Side-chain changes in a minibinder for an Afipia flavoprotein oxidoreductase

The target is a flavoprotein oxidoreductase from an Afipia species, possibly just one domain of it.

Target sequence: MDGGVAMTHEIRPTVGAQDFMLGMRQVVSSVAIVTARADGVRNGLTATAVCSVSAEPPTILVCVNRNASAEPLIAAGGCFGVNFLADTQEAIARAFSTSKLSADQRFEQGAWREIVTGAPILDGAVASFDCSVREQIVAGTHHIYIGRVMAASFVDQGALLYRSGTFRRLGQLDCSEKSSAASG

Starting binder: DYIEFDDVMTEEDFKEYLKDYPFVAKKYEKLGGKIPKKDKFALLAFYLEQPGEKLLKKAKELLKKN

Here is the predicted structure of the unmutated complex.
Amino acid sequence: MDGGVAMTHEIRPTVGAQDFMLGMRQVVSSVAIVTARADGVRNGLTATAVCSVSAEPPTILVCVNRNASAEPLIAAGGCFGVNFLADTQEAIARAFSTSKLSADQRFEQGAWREIVTGAPILDGAVASFDCSVREQIVAGTHHIYIGRVMAASFVDQGALLYRSGTFRRLGQLDCSEKSSAASG
Amino acid sequence: DYIEFDDVMTEEDFKEYLKDYPFVAKKYEKLGGKIPKKDKFALLAFYLEQPGEKLLKKAKELLKKN
């Protein structure tokens, strides 16, 4: 059957952008700072569009708006850092998410070092990944950068999360008082 | 409010940025105060805030008509 209406062919629309965004607001995401260095300069942006791709080889991807000031540094430098923030590092998330600060002022928040690629890596992040770019894929308004992880660091601290326009902390499913009450 | 944190400036954002960074504003005016192609104000601001003429060539390229 040719679609049940013999004389018409439906165009298959995608969901509207507003409904897509409303749905994405419900998703909890870890907050990261994506950083890069090229041409003797550094920059970065706050991001949540980060995905682990593979452990062997260790591979991560990030989605970066093509108009972001850091995007050309990722392309030119062939590297990026992914710095997943601790829940005590909200100020860093805000610094890298505002158009009101220079790049140097953003990096005044936190302590940053280089490990392998030259990408800025944040001390005290829950996890940091120093990546060498392997692929760039154009996807609408964004570039997807797939990177090989050249170095990693981590600390056991609560993660900074984002949902529905606000930064959040990770909660436990068990009540902490209940988990300690096993002694009673 | 999908998470694309604002590293993208509007023209209005850029004008506000220039008020707080007069050194950048001077460089922008010397280049003619043109609108960057594809609304790359955040990238323009970044190139102009670098010391001296470090990325000035890249800033000029953003201001060329295409």

All structures and binding changes here come from a computer model judging predicted interfaces, and none is measured.

Step 1 makes D1E and E49S. The binder's Asp1 forms a salt bridge with target Arg25, while its Glu49 rests on target Ser102 and hydrogen bonds to the backbone of Ala103. It seems from the prediction that this variant binds far less strongly than the starting design, which stays the running best. The model cannot place it reliably. Serine may be too short to reach Ala103, but the two changes cannot be separated.

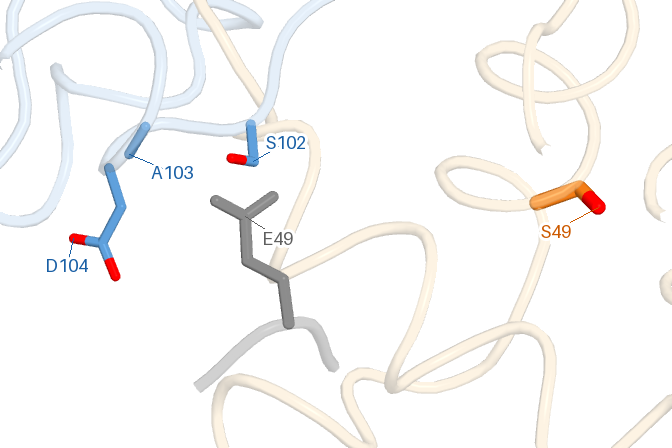
E49S overlaid on the earlier pose near target Ser102, Ala103 and Asp104, with the old side chain gray, the new one orange and the target's residues blue. Throughout, dashed lines are the polar contacts of just the one model drawn; some don't hold up in repeat predictions, and the text doesn't count them.

Step 2 pairs D13Q with Y21H. Asp13, in the binder's first helix, grazes target Ser99 and Lys100. Its loop residue Tyr21 lies against target Ser102 and Gln105, hydrogen bonding to Gln105 and the backbone of Lys100 and Ser102. Against the running best, the pair likely loses heavily on predicted binding. No dependable pose emerges, so it is unclear which change is responsible.

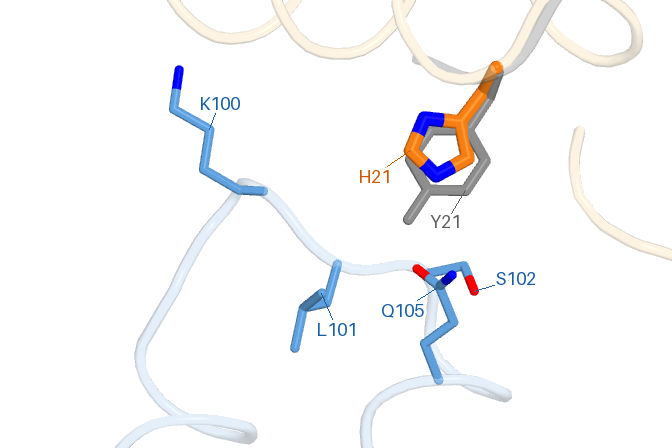
Y21H overlaid on the earlier pose beside target Lys100, Leu101, Ser102 and Gln105.

Step 3 tries Y17W and Y21L. The binder's Tyr17, also in the first helix, brushes target Ser99 through Ser102, and Tyr21 has the contacts just described. Upon these changes, the complex is predicted to form much less readily. Again the binder's position is uncertain. Leucine's side chain cannot hydrogen bond to this polar stretch, and tryptophan may crowd it.

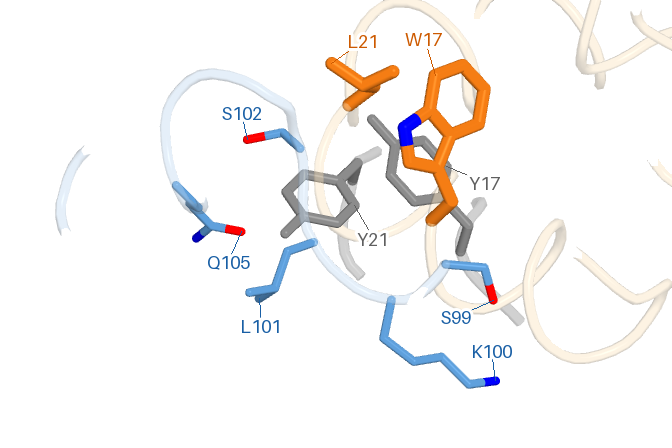
Y21L and Y17W overlaid on the earlier pose along target Ser99 to Ser102 and Gln105.

Step 4 brings in I3F and L55F. Ile3, in the binder's N-terminal loop, only skims target Tyr162, and Leu55, in its fourth helix, sits on target Val41. My guess from the prediction is that the pair strengthens binding, and it becomes the running best. Phe3 lies against target His142, while Phe55 covers target Val41 and Asp39. The binder's Lys54 gains a salt bridge to that aspartate, though its Tyr21 and Lys40 each give up a hydrogen bond. The larger rings probably cover more surface, but neither can take the credit alone.

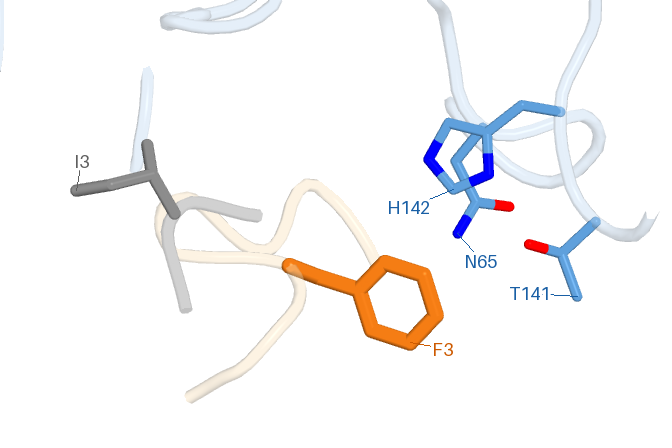
I3F near target Asn65, Thr141 and His142, with the old binder overlaid on the new pose.

Step 5 combines Y21N and F46W. The binder's Tyr21 still leans on target Ser102 and Gln105, and Phe46, in its third helix, nestles among target Val41, Arg42, Asn43, Leu73 and Ala103. Bottom line on this pair: poorer predicted binding. Asn21 hardly reaches the target. Trp46 picks up target Ser69 but lets go of Arg42 and Ala103, and the binder's Lys54 and Phe55 no longer rest on target Asp39. The bigger ring may fit this site less well, and asparagine may be too short.

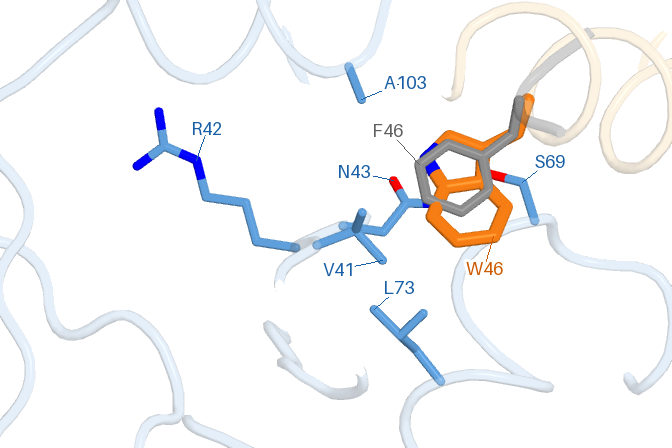
F46W among target Val41, Arg42, Asn43, Ser69, Leu73 and Ala103.

Step 6 makes F5Y and E49D. Phe5, in the binder's N-terminal loop, is surrounded by target Thr46, Thr48, Ser97, Tyr162 and Phe167, and Glu49 holds on at target Ser102 and Ala103. Assuming the binder acquires both, the complex is expected to be about as stable as before, so neither is kept. Tyr5 hydrogen bonds to target Arg94 and leaves the two threonines to the binder's Phe3. The shorter Asp49 loses the bond to Ala103. Gains and losses may simply cancel.

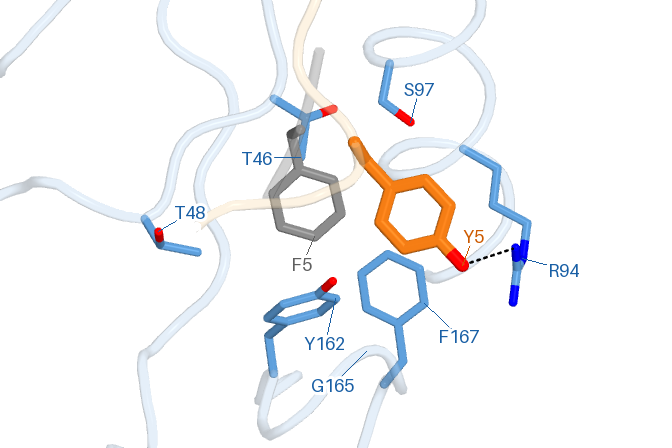
F5Y with target Thr46, Thr48, Arg94, Ser97, Tyr162, Gly165 and Phe167.

Step 7 pairs Y21H with G52D. The binder's Tyr21 touches target Ser102 and Gln105, bonding to the Ser102 backbone, while its loop residue Gly52 has no lasting target contact. This variant is predicted to bind more strongly than the running best, and it takes over. His21 hydrogen bonds to target Gln105, and Asp52 stays off the target. The binder's Lys54 trades its salt bridge with target Asp39 for a bond to that residue's backbone. These contacts don't clearly explain the gain. Histidine is evidently acceptable here, so the loss in step 2 may reflect D13Q or the earlier background.

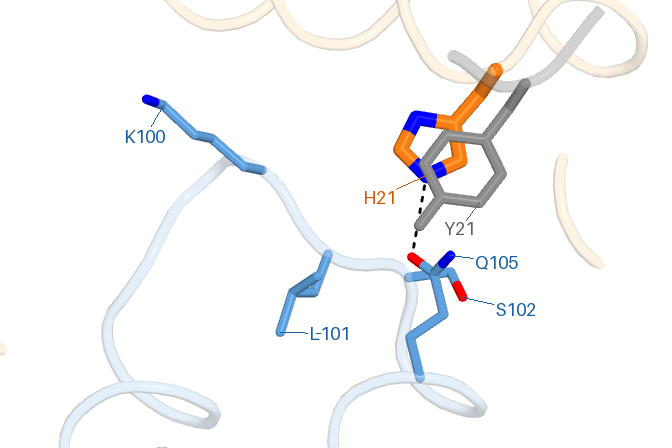
Y21H beside target Lys100, Leu101, Ser102 and Gln105.

Step 8 tries M9K and F55A. The binder's loop residue Met9 lies on target Ser99, and its Phe55 on target Val41. Against the running best, the pair likely loses on modelled binding by a wide margin. The model settles on no reliable pose. Alanine would cover little of Val41, and lysine brings a positive charge near target Lys100, so either could be costly.

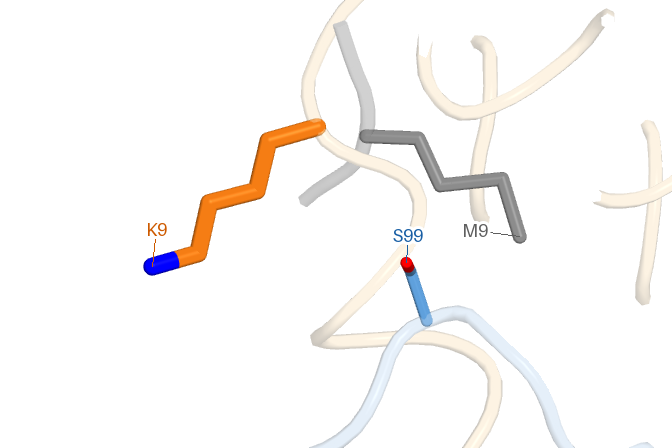
M9K overlaid on the earlier pose next to target Ser99.

Step 9 brings in K40T and A42S. The binder's Lys40, in the loop before the third helix, rests on target Asn67, and Ala42, within that helix, grazes target Ser69. Upon these changes, the complex is predicted to form more readily, making this the running best. Both new residues touch the target only lightly, and the added contacts belong to others. The binder's Asp39 backbone hydrogen bonds to target Asn67, its Leu43 meets the same asparagine, and its Val8 reaches target Asn65. Small polar side chains may let this region settle closer.

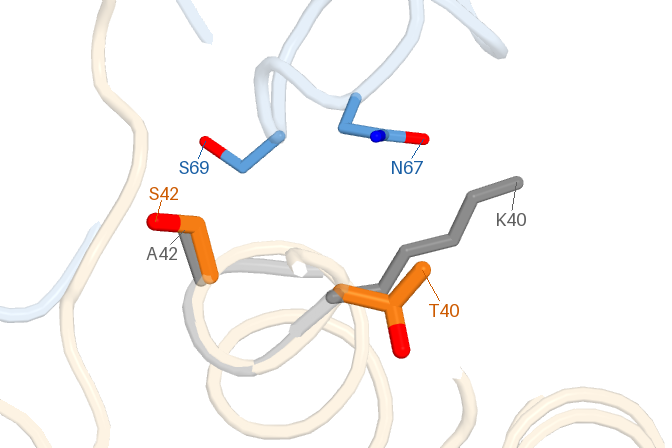
K40T and A42S near target Asn67 and Ser69.

Step 10 combines D1W and Y47V. The binder's Asp1 now only brushes target Met21 and Arg25, and Tyr47, in its third helix, skims target Pro72. My guess from the model is that the pair weakens binding. Trp1 lies on target Met21, Val47 has no persistent contact, and the binder's Ser42 bonds to the backbone of target Asn67. The contacts offer little explanation, though valine's poor fit to helices could matter.

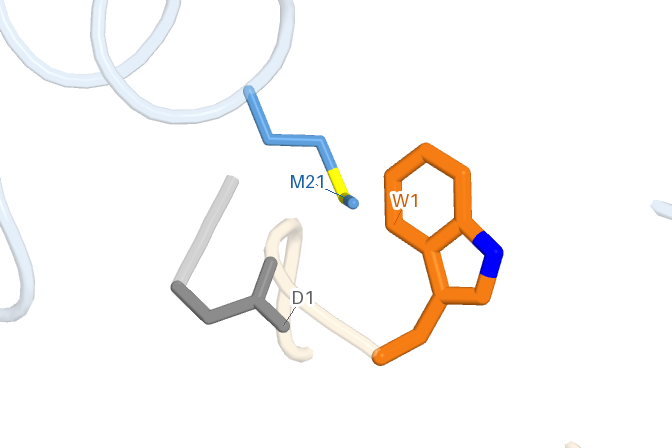
D1W at target Met21, with the old binder overlaid on the new pose.

Step 11 makes D39G and L43W. The binder's Asp39 bonds through its backbone to target Asn67, and Leu43, in the third helix, spans target Asn67, Ala68, Ser69 and Pro72. Bottom line on these two: predicted binding about unaffected, and the running best stands. Gly39 retains the bond, which needs no side chain. Trp43 rests on target Asn67 and Pro72 and hydrogen bonds to the backbone of Asn67 and Ala68, while the binder's Phe46 leaves target Ser69. There appears to be room for a large ring, with no net benefit in this pairing.

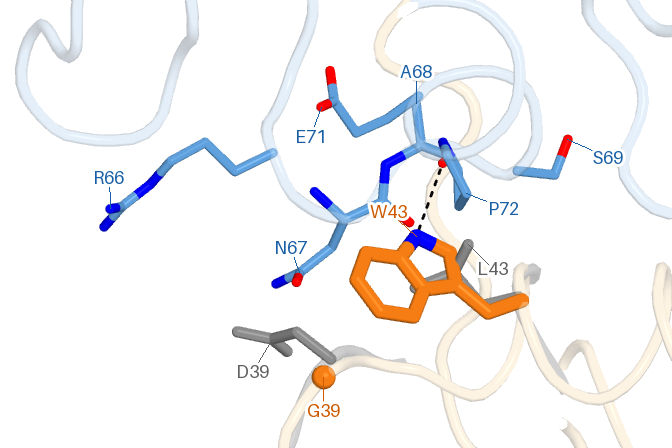
L43W and D39G along target Arg66 to Ser69, Glu71 and Pro72.

Step 12 pairs D6N with Y17L. The binder's loop residue Asp6 sits against target Asn65, and Tyr17 lightly borders target Ser99 through Ser102. Assuming the binder acquires both, the modelled complex will be far less stable. Asn6 keeps its contact and adds a hydrogen bond to target His142, while Leu17 grazes only Ser99. That hardly accounts for so large a drop. Tyr17 was also replaced in step 3, so it may matter more than its light contacts suggest, perhaps by supporting the binder's fold.

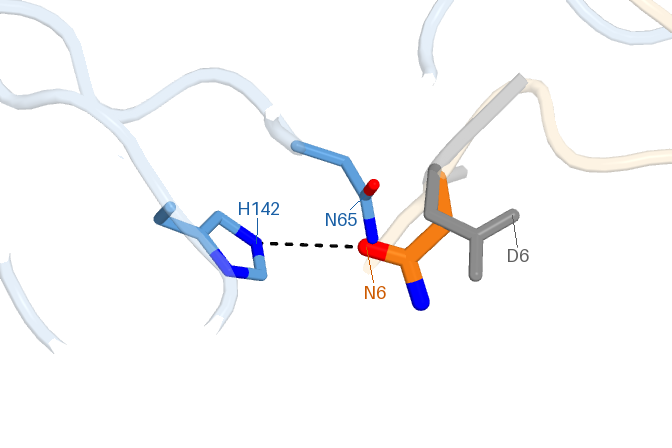
D6N beside target Asn65 and His142.

Step 13 tries S42R and F46V. The binder's Ser42 just reaches target Asn67 and Ser69, and its Phe46 contacts target Val41, Asn43, Ser69, Leu73 and Ala103. It seems from the prediction that this variant binds much less strongly than the running best. Val46 retains only Ser69. Arg42 hydrogen bonds to the backbone of target Thr98, Ser99 and Leu101, but comes close to the like-charged target Arg106. The binder's Val8 and Leu43 also slip off target Asn67. An underfilled hydrophobic site and charge repulsion probably outweigh the new bonds.

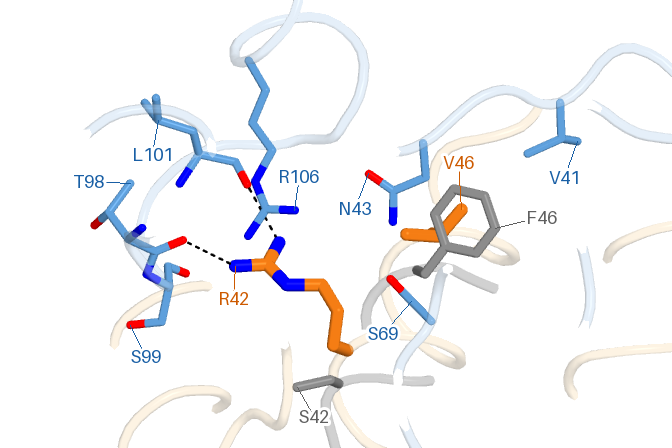
F46V and S42R with target Val41, Asn43, Ser69, Thr98, Ser99, Leu101 and Arg106.

Step 14 brings in F5S and L43D. The binder's Phe5 occupies its site, which includes target Tyr162 and Phe167, and Leu43 covers target Asn67 to Ser69 and Pro72. Against the running best, the pair likely loses on computed binding. Ser5 keeps only target Ser97, and Asp43 makes just glancing contact. The binder's Phe3 partly fills in, but its Asp7 and Asp39 each lose a hydrogen bond. Trading two hydrophobic side chains for small polar ones probably buries too little surface.

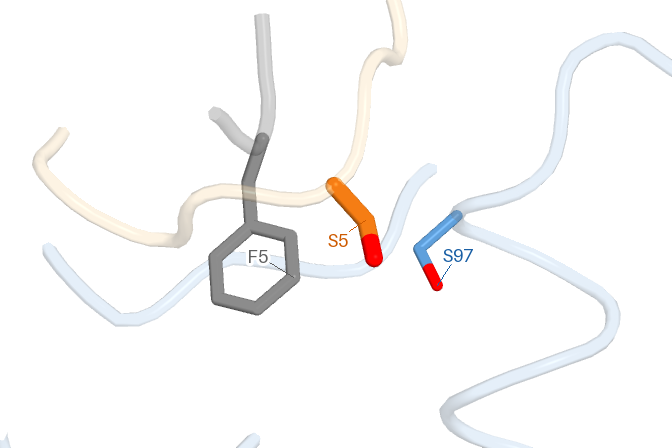
F5S next to target Ser97, with the old binder overlaid on the new pose.

Step 15 combines D7L and Y47K. Asp7, in the binder's N-terminal loop, touches target Leu45 and Ala68, hydrogen bonds to the side chain and backbone of Ser69, and forms a salt bridge with Arg106. The binder's Tyr47 skims target Pro72. Upon these changes, the complex is expected to form far less readily. No trustworthy pose is found. Leucine's side chain can supply none of aspartate's polar bonds, which makes it the likelier cause, though Y47K may contribute.

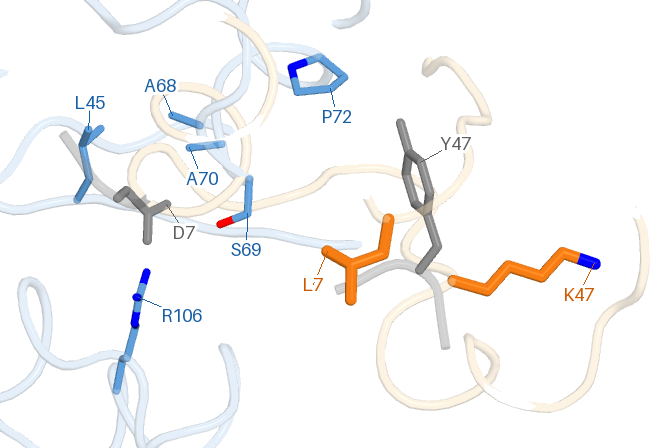
D7L and Y47K overlaid on the earlier pose near target Leu45, Ala68, Ser69, Ala70, Pro72 and Arg106.

Step 16 makes Y2W and D39Y. The binder's Tyr2 lies on target Phe20, Met21 and Met24, and its Asp39 backbone bonds to target Asn67. My guess from the prediction is that the pair weakens binding. Trp2 loses target Met21, Tyr39 makes no lasting contact, and the binder's Leu43 leaves target Asn67 and Ala68. Since glycine at 39 kept the backbone bond, tyrosine's bulk may be shifting the loop.

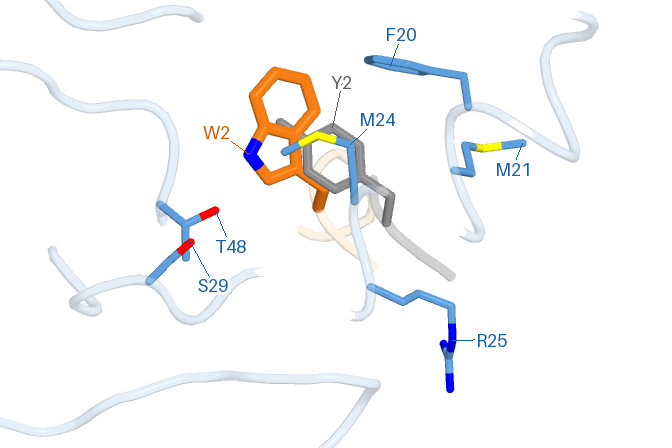
Y2W among target Phe20, Met21, Met24, Arg25, Ser29 and Thr48.

The overall best is the design from step 9, carrying I3F, Y21H, K40T, A42S, G52D and L55F. It is predicted to bind far better than the start, with a confidently modelled interface.

Final binder: DYFEFDDVMTEEDFKEYLKDHPFVAKKYEKLGGKIPKKDTFSLLAFYLEQPDEKFLKKAKELLKKN

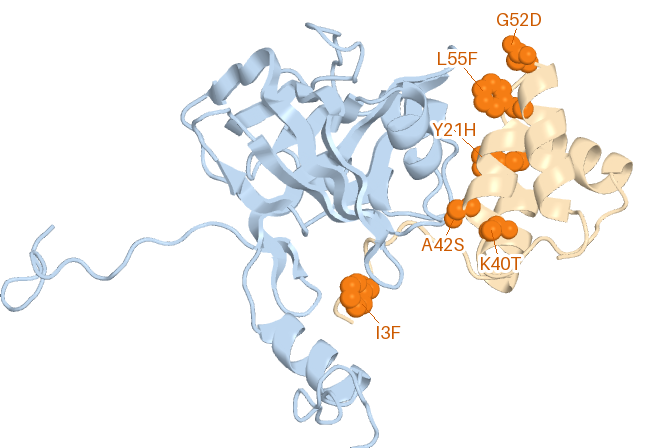
The whole final complex, with the target pale blue, the binder pale orange and the side chains that differ from the start as orange spheres.

Every step changes two residues, so preferences at single positions are inferences. The predictions favor an aromatic N-terminal loop on the binder: Tyr2 on target Phe20, Met21 and Met24, Phe3 on target Phe20 and His142, and phenylalanine or tyrosine at 5 against target Tyr162 and Phe167. They also favor keeping the binder's Asp7 for target Ser69 and Arg106, and its Asp6, Met9, Asp13 and Tyr17 as they are.

Further along the binder, they favor histidine at 21 beside the target's Lys100 to Gln105 stretch, small polar residues at 40 and 42, and a large hydrophobic side chain at 43 over target Pro72. Phe46 suits the site between target Val41, Leu73 and Ala103, Glu49 reaches the Ala103 backbone, and Phe55 covers Val41. The things to avoid are small residues at binder positions 5, 46 and 55, added bulk at 39 or 46, a nonpolar residue at 7, and positive charge near target Arg106.